Mutational analysis of a minibinder against a Listeria HicB-like antitoxin

The target is a Listeria protein containing a HicB-like antitoxin domain, of the kind found in toxin-antitoxin systems. The site combines a strand, the loop leading into it and the face of a nearby helix. All structures and binding changes described here come from computational assessment of modelled interfaces, and none is measured.

Target sequence: MTTYLYPFFAKKKEKSYQISFPDFPEVNTSADSLEVVYTEAIRALSQHVYNLLVNEEAMPTASLWESLDTPPKSMAFLASIDQVEVLATFGNKPVKKMISIPTWMSIRAEKNSLSLSKVLQQALKERFEK

Starting binder, 93 residues: EPRRKRRFDDDGLTIEMYEEDEDDDEDRREYRFRVYDDDGEPLVEVVVTKNGDRFKIEIILPDDSGEKISKALRALPPILKQLDDFFEDDDDQ

A model of the two together, with the target as the first chain:
């Protein structure tokens, strides 16, 4: 289970809150009210993290909460992102793929009530994990 | 021990705010919010450290249950609303 901790800042601008991430300068979003700042920050960061994870790109080193230099007139928060939840939220939609297997494998899978989909998913998970 | 400053209810939640003075620095204040559901069970603690016009908000969940985490996160809006008075945007200039 992998958990990522990254700070983010929120600053009020006119009728909204601008949300930025010191460790992800490319991730910027806004919330219409203070009540939703945290959940919007989590949503935006999680979407970006999902893209990094599925493309096997490196996660940046997190800025440390204790030494964080909060900008003036800003609020700092610490976002907690769970890898399993990110993948489940953004990558759980199934896709259909056509496959061909030898006849004897198909017959045995049916006889033993095996789900080809589950077997394939488990095999892929084992290949992608270290 | 911190002294309770205020208690209020919002959408079925009970929120207690405590002021915790660490060093008598007038520009540095720490506030703790304890949030309870309508059964009186603790959901979340939120610690706000104000240093002038800069804020650090720490969210502390009471356990690792997925159901309690989701419920606790729904308590954040009323707490963050209290912070709105600290973050004004009607400055002159």
């Amino acid at each position: 289970m992998t958990t990522y901790l990254y700070p983010f800042f929120a600053k009020k601008k006119e009728k909204s809150y601008q949300i930025s991430f010191p460790d992800f300068p490319e991730v910027n979003t806004s919330a219409d009210s203070l009540e939703v700042v945290y959940t919007e920050a989590i949503r935006a960061l999680s979407q970006h993290v999902y893209n990094l994870l599925v493309n096997e790109e490196a996660m940046p080193t997190a800025s440390l909460w204790e030494s964080l230099d909060t900008p003036p007139k800003s609020m700092a928060f610490l976002a907690s992102i769970d890898q399993v939840e990110v993948l489940a939220t953004f990558g759980n939609k199934p896709v259909k793929k056509m496959i061909s297997i030898p006849t004897w494998m198909s017959i045995r899978a049916e006889k033993n009530s095996l789900s080809l989909s589950k077997v394939l998913q488990q095999a892929l998970k084992e290949r992608f994990e270290k | 021990e911190p002294r309770r400053k205020r208690r209020f209810d919002d959408d079925g939640l009970t929120i207690e705010m405590y002021e915790e003075d660490e060093d008598d620095d007038e520009d540095r204040r720490e506030y703790r919010f304890r949030v309870y559901d309508d059964d009186g069970e603790p959901l979340v603690e939120v610690v706000v450290t104000k240093n002038g016009d800069r804020f650090k908000i720490e969210i502390i969940l009471p356990d690792d249950s997925g159901e309690k985490i989701s419920k606790a996160l729904r308590a954040l809006p009323p707490i963050l609303k209290q912070l709105d008075d600290f973050f004004e945007d009607d400055d002159d200039q």

In the starting model, the binder's fifth strand pairs with the target strand around Ser74 and Ala76, while the binder's helix lies against target Leu34, Glu35 and Tyr38. Each step mutates the best binder so far, called the parent, and is compared with it.

The first step is p.Asp53Met/p.Phe55Pro/p.Ile57Trp. All three original residues form backbone hydrogen bonds with the target, between Lys73 and Ala76, and Phe55 and Ile57 also rest on target Met75. The variant is expected to be a much weaker binder, with no reliable bound structure. Proline lacks the amide hydrogen used in strand pairing and tryptophan may crowd the interface, but their effects cannot be separated.

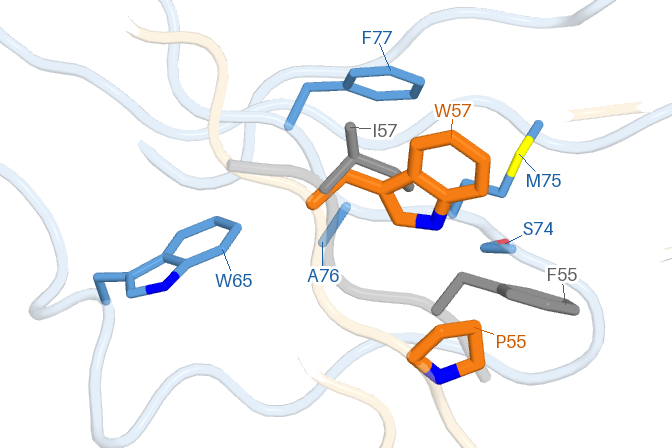
Mutations p.Ile57Trp/p.Phe55Pro near target Trp65 and Ser74 to Phe77, with old side chains gray, new ones orange and target residues blue. These views use one predicted model apiece and draw its polar contacts as dashes; the text follows the consensus of the predictions, so the two can differ.

In p.Asp53Glu/p.Lys56Glu/p.Leu73Tyr, Asp53 starts out against target Pro72 and Lys73, Lys56 lies on target Trp65 and hydrogen bonds to its backbone, and Leu73 touches target Tyr38. The set is predicted to diminish binding sharply, and the model finds no convincing complex. One possible cause is that glutamate cannot donate lysine's hydrogen bond and brings negative charge toward an acidic target loop.

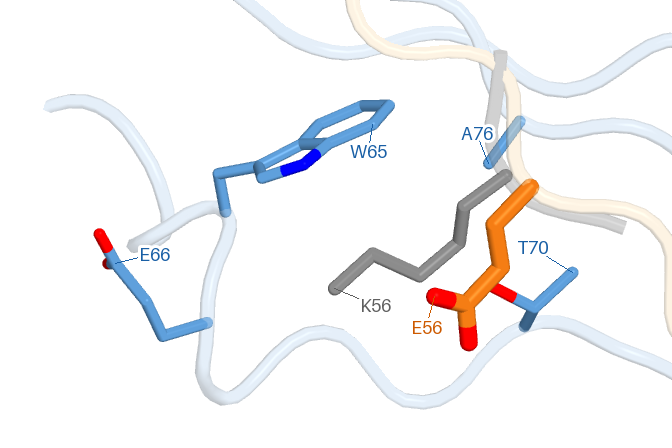
Mutation p.Lys56Glu with target Trp65, Glu66, Thr70 and Ala76.

The pair p.Ile57Val/p.Leu83Val shortens two side chains that touch target Met75, with Ile57 also reaching target Phe77. It is expected to help and becomes the parent. Val57 keeps the backbone bond to target Ala76 and the contact with Phe77, while Val83 makes no lasting contact. Valine suits a strand, but the contacts do not explain the gain.

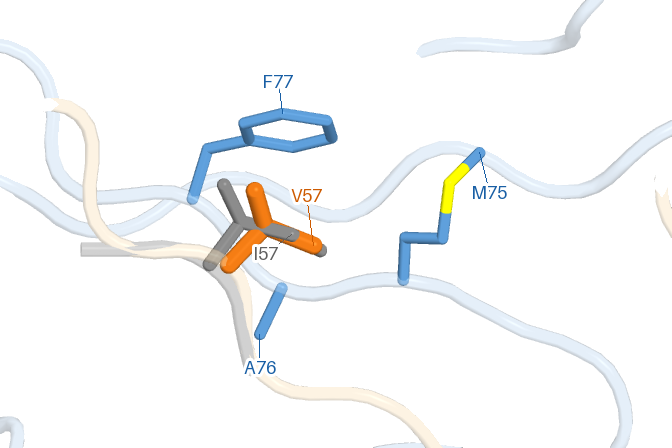
Mutation p.Ile57Val with target Met75, Ala76 and Phe77.

Next comes p.Asp53Gln/p.Arg54Tyr/p.Phe86Glu. Asp53 and Arg54 hold the target loop from Thr70 to Lys73, Arg54 forms a salt bridge with target Asp69, and Phe86 leans on target Lys12. The mutations are expected to hurt severely, leaving the binding mode unresolved. Tyrosine cannot replace the salt bridge, which may be part of the cost.

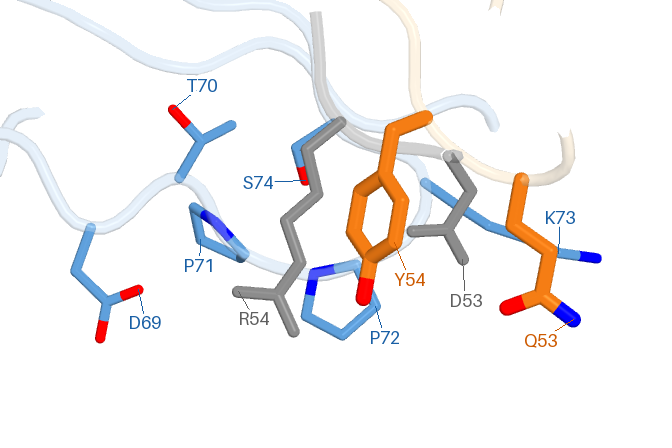
Mutations p.Arg54Tyr/p.Asp53Gln along target Asp69 to Ser74.

The step p.Lys56Glu/p.Pro77Ala alters the lysine on target Trp65 and a helix proline that touches target Leu34. A much weaker binder is expected, and no dependable complex emerges. The charge reversal is again a suspect, although the proline changes with it.

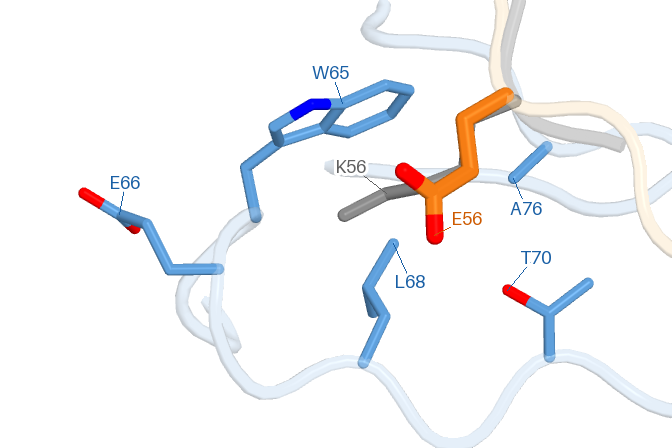
Mutation p.Lys56Glu with target Trp65, Glu66, Leu68 and Thr70.

In p.Lys56Glu/p.Glu88Asp, the same lysine is replaced along with a glutamate that only grazes target Lys12. Binding is predicted to diminish greatly, again without a credible structure. Because the second mutation is conservative and peripheral, loss of Lys56 is the likelier cause.

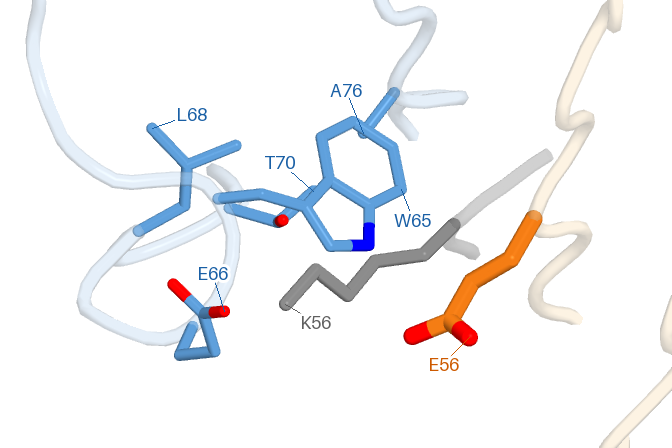
Mutation p.Lys56Glu beside target Trp65, Glu66, Thr70 and Ala76.

The step p.Ile59Leu/p.Leu61Phe/p.Lys68Gln changes an isoleucine that touches target Tyr38 and Phe77, plus two residues with no persistent contact. It is predicted to boost binding and is carried forward. Leu59 keeps both aromatic partners, Phe61 now reaches target Tyr38, and Gln68 stays off the interface. Binder Pro77 also picks up target Glu35. Added aromatic packing on the tyrosine is a plausible source of the gain, though it is not tested alone.

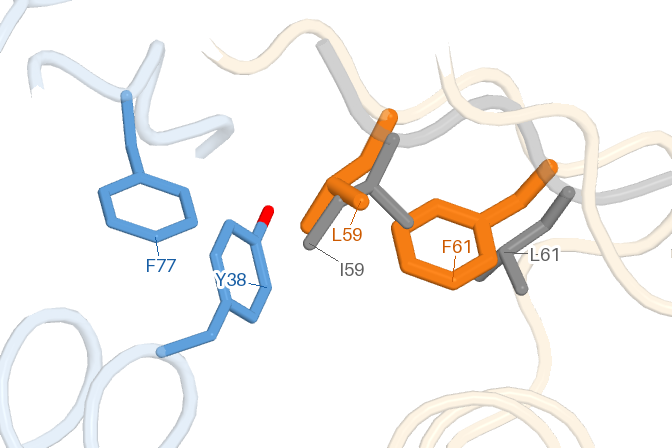
Mutations p.Ile59Leu/p.Leu61Phe with target Tyr38 and Phe77.

In p.Phe55Ala/p.Lys56Arg/p.Pro77Ala, the original residues rest on target Met75, Trp65 and the Leu34–Glu35 pair, respectively. The variant is expected to be a weaker binder. Arg56 reproduces the lysine's contacts and Ala55 keeps the strand pairing, but the alanines give up target Met75 and Leu34. The Arg54 salt bridge and some packing by binder Leu59 and Phe61 also disappear, suggesting that the interface loosens beyond the mutated sites.

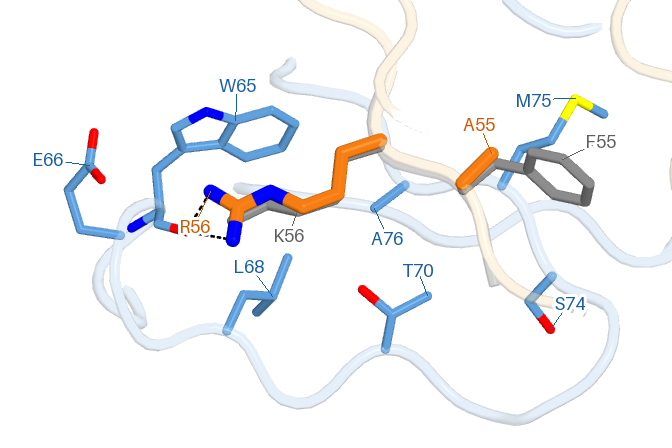
Mutations p.Lys56Arg/p.Phe55Ala near target Trp65, Ser74, Met75 and Ala76.

The next step is p.Val57Met/p.Arg74Asn/p.Asp89Tyr. In this parent, Val57 touches target Met75 and Phe77, Arg74 brushes target Glu35, and Asp89 forms a salt bridge with target Lys12. The set is expected to hurt badly, and the binder cannot be placed reliably. Methionine may fit the paired strands less well than a compact, branched side chain, but two charges are removed at the same time.

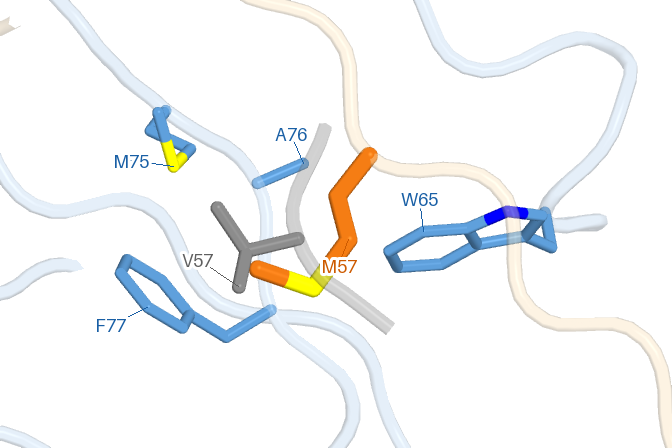
Mutation p.Val57Met with target Trp65, Met75, Ala76 and Phe77.

The pair p.Phe55Ala/p.Pro77Ala removes the rings that meet target Met75 and target Leu34 and Glu35. It is predicted to diminish binding greatly. Ala55 retains only its backbone bonds, and Ala77 scarcely reaches target Glu35. Binder Val57 loses target Met75, Leu59 loses target Phe77, and the Arg54 salt bridge breaks. Strand pairing apparently needs the support of nonpolar packing.

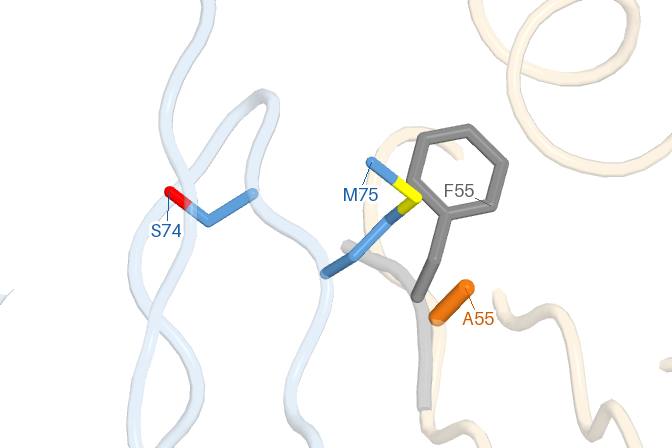
Mutation p.Phe55Ala with target Ser74 and Met75.

In p.Phe33Tyr/p.Phe55Ala, the phenylalanine on target Met75 changes along with one that has no steady contact. This is expected to hurt. Tyr33 remains out of contact, and Ala55, Val57, Leu59 and Phe61 all lose packing. New contacts from binder Leu80, Val83 and Asp84 evidently do not compensate, which points to the Phe55 ring as an anchor.

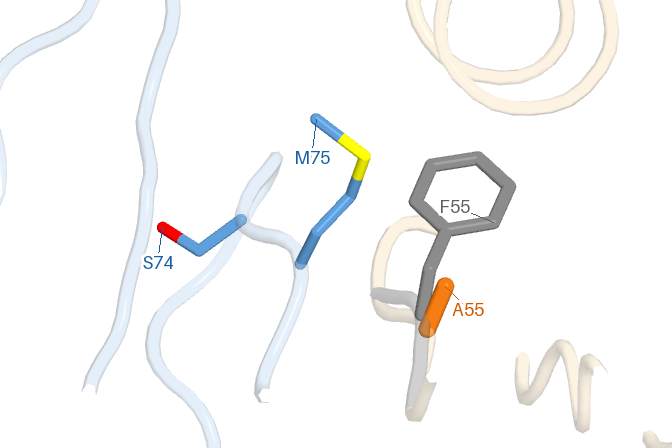
Mutation p.Phe55Ala next to target Ser74 and Met75.

The step p.Leu73Ile/p.Leu80Tyr/p.Glu88Leu replaces helix leucines on target Tyr38 and Leu34, and a glutamate whose backbone hydrogen bonds to target Lys12. The result is expected to be a far weaker binder. Ile73 touches target Glu35 and Tyr38, and Tyr80 still meets Leu34, but Leu88 disengages. Binder Val57 loses target Met75 and Pro77 loses target Leu34, perhaps because the bulkier tyrosine displaces the helix.

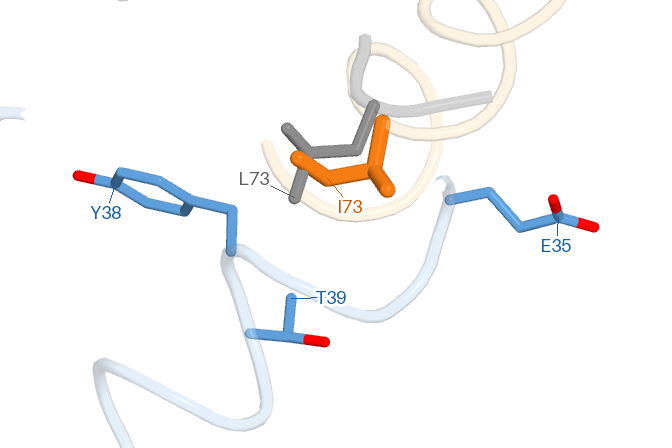
Mutation p.Leu73Ile with target Glu35, Tyr38 and Thr39.

In p.Lys5Leu/p.Glu58Leu/p.Ser65Ala, only Glu58 initially approaches the target, just skimming Trp65. The combination is predicted to boost binding and becomes the parent. Leu58 settles against target Trp65 and Leu78, while Leu5 and Ala65 make no stable contact. Placing a leucine instead of a carboxylate on this nonpolar patch probably accounts for the gain, which comes despite loss of the salt bridge between binder Asp89 and target Lys12.

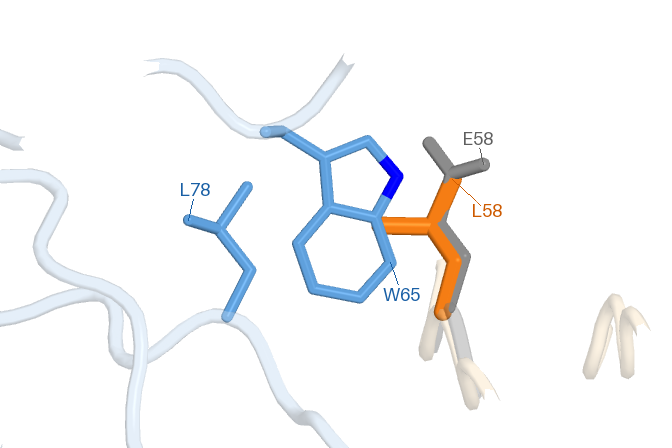
Mutation p.Glu58Leu with target Trp65 and Leu78.

The step p.Asp53Met/p.Val57Trp/p.Leu76Lys affects contacts with target Pro72 and Lys73, Met75 and Phe77, and Leu34, respectively. It is expected to hurt severely, and no trustworthy complex is obtained. Crowding by tryptophan and a charge beside the target leucine could both contribute.

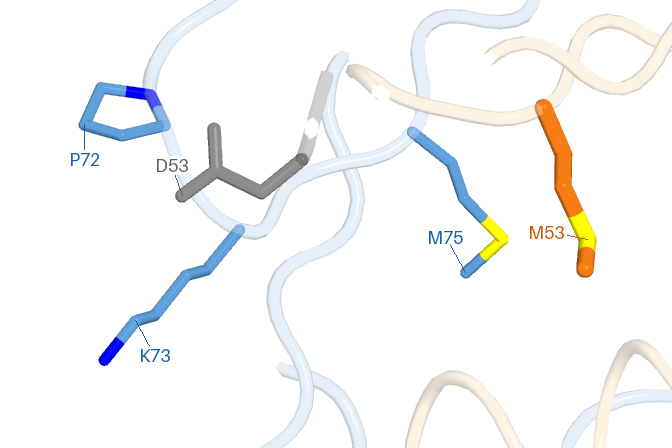
Mutation p.Asp53Met, with the variant overlaid on the earlier design's pose, near target Pro72, Lys73 and Met75.

The mutations p.Asp39Ser/p.Glu88Asp/p.Asp90Ser fall in loops, where only Glu88 lightly touches target Lys12. Predicted binding is essentially unchanged, and the parent is retained. Asp88 makes the same marginal contact, the serines make no lasting one, and binder Asp89 regains its salt bridge. These peripheral charges seem to matter little.

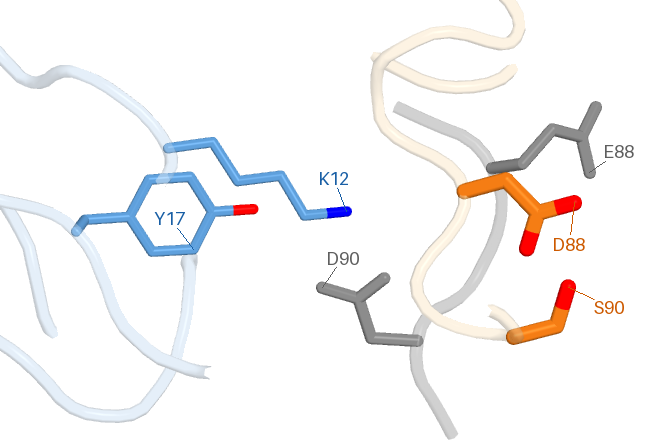
Mutations p.Glu88Asp/p.Asp90Ser with target Lys12 and Tyr17.

The pair p.Phe55Ala/p.Lys56Glu changes neighbors that lie on target Met75 and Trp65. A weaker binder is expected. Ala55 loses the methionine, and Glu56 stays against the tryptophan without the hydrogen bond. Binder Leu58 also loses target Trp65, and Arg54 its salt bridge. A complex is still modelled despite Glu56, possibly because this parent has more supporting contacts than earlier ones.

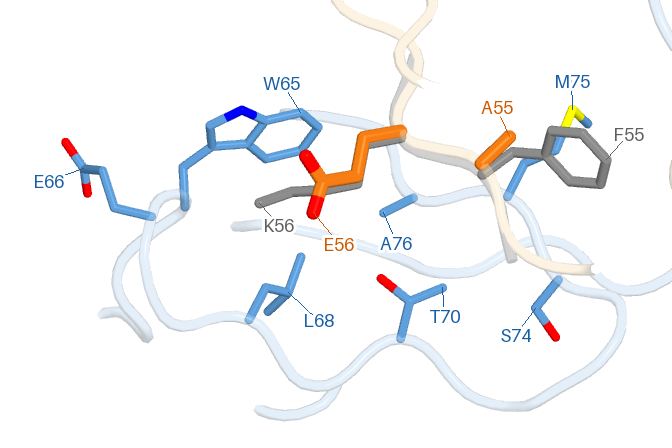
Mutations p.Phe55Ala/p.Lys56Glu near target Trp65, Glu66, Ser74 and Met75.

In p.Leu59Pro/p.Glu88Gln, Leu59 starts against target Tyr38 and Phe77, and Glu88 at the edge of target Lys12. Binding is predicted to diminish sharply. Pro59 hardly reaches either ring, whereas Gln88 behaves like the glutamate. The proline likely both removes packing and distorts the strand.

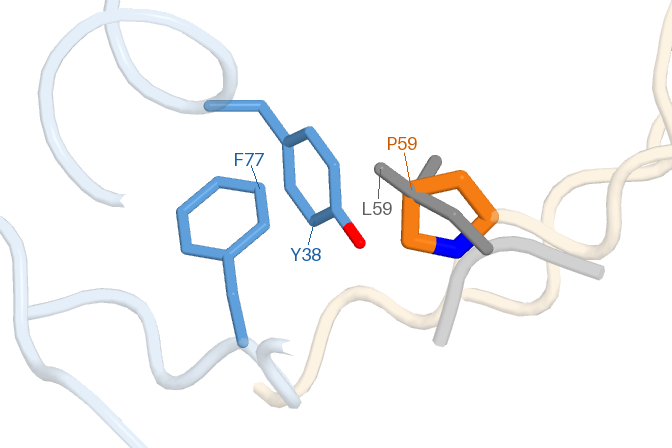
Mutation p.Leu59Pro with target Tyr38 and Phe77.

The step p.Lys56Arg/p.Phe61Arg/p.Phe87Leu replaces residues on target Trp65, Tyr38 and Met75, respectively. It is expected to give a much weaker binder. Arg56 again preserves the lysine's contacts, but Arg61 leaves the tyrosine and Leu87 only skims target Lys12, Tyr17 and Leu34. Binder Val57 loses target Met75 as well. The missing phenylalanines are therefore the more probable cause.

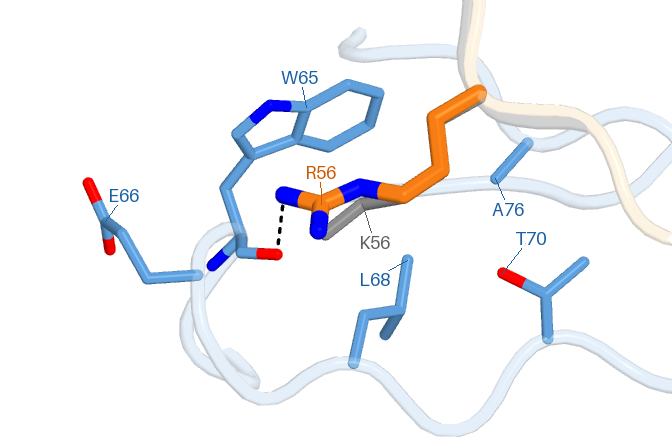
Mutation p.Lys56Arg with target Trp65, Glu66, Leu68 and Thr70.

In p.Pro77Ala/p.Asp91Leu, the proline touches target Leu34 and Glu35, and the aspartate has no regular partner. The pair is expected to make little difference, so the parent stands. Ala77 keeps faint contact with target Leu34, and Leu91 stays clear. The proline seems dispensable here, suggesting that earlier losses involving it depended on the accompanying mutations or on the parent.

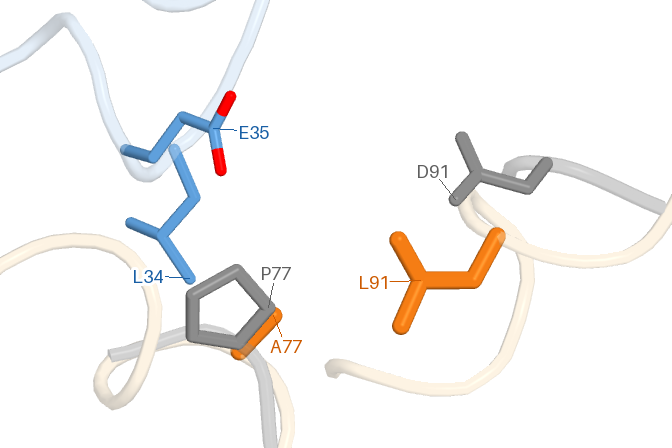
Mutations p.Pro77Ala/p.Asp91Leu with target Leu34 and Glu35.

The best design carries p.Ile57Val/p.Leu83Val, p.Ile59Leu/p.Leu61Phe/p.Lys68Gln and p.Lys5Leu/p.Glu58Leu/p.Ser65Ala. It has a confidently modelled interface and is expected to be a much stronger binder than the starting design.

Final binder: EPRRLRRFDDDGLTIEMYEEDEDDDEDRREYRFRVYDDDGEPLVEVVVTKNGDRFKVLLIFPDDAGEQISKALRALPPILKQVDDFFEDDDDQ

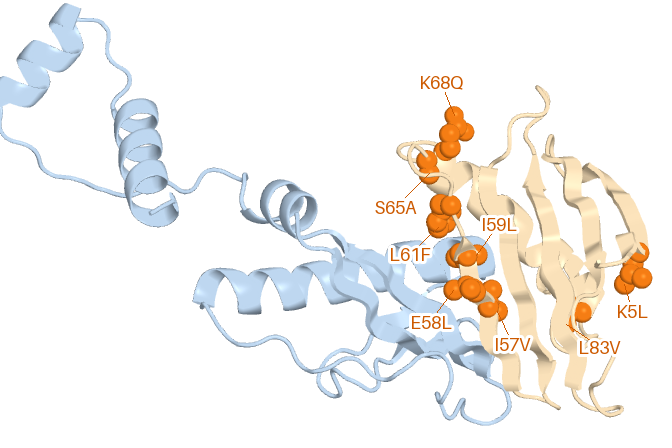
The final complex, with the target pale blue, the binder pale orange and side chains that differ from the start shown as orange spheres.

The predictions favor a binder strand that pairs with target Ser74 and Ala76 and is flanked by nonpolar packing. On the binder, this means phenylalanine at 55 and 87 for target Met75, a compact branched residue at 57, leucine at 58 for target Trp65 and Leu78, and leucine at 59 with phenylalanine at 61 around target Tyr38. The target loop appears best served by binder Asp53, Arg54 opposite target Asp69, and a positive hydrogen bond donor at 56. Binder leucines at 73, 76 and 80 cover the target helix, while Pro77 and the acidic tail look more tolerant of change. The predictions disfavor proline in the pairing strand, alanine at 55, glutamate at 56, long or bulky residues at 57, and charges in place of nonpolar contacts. Since every step combines mutations, these preferences for single positions remain inferences.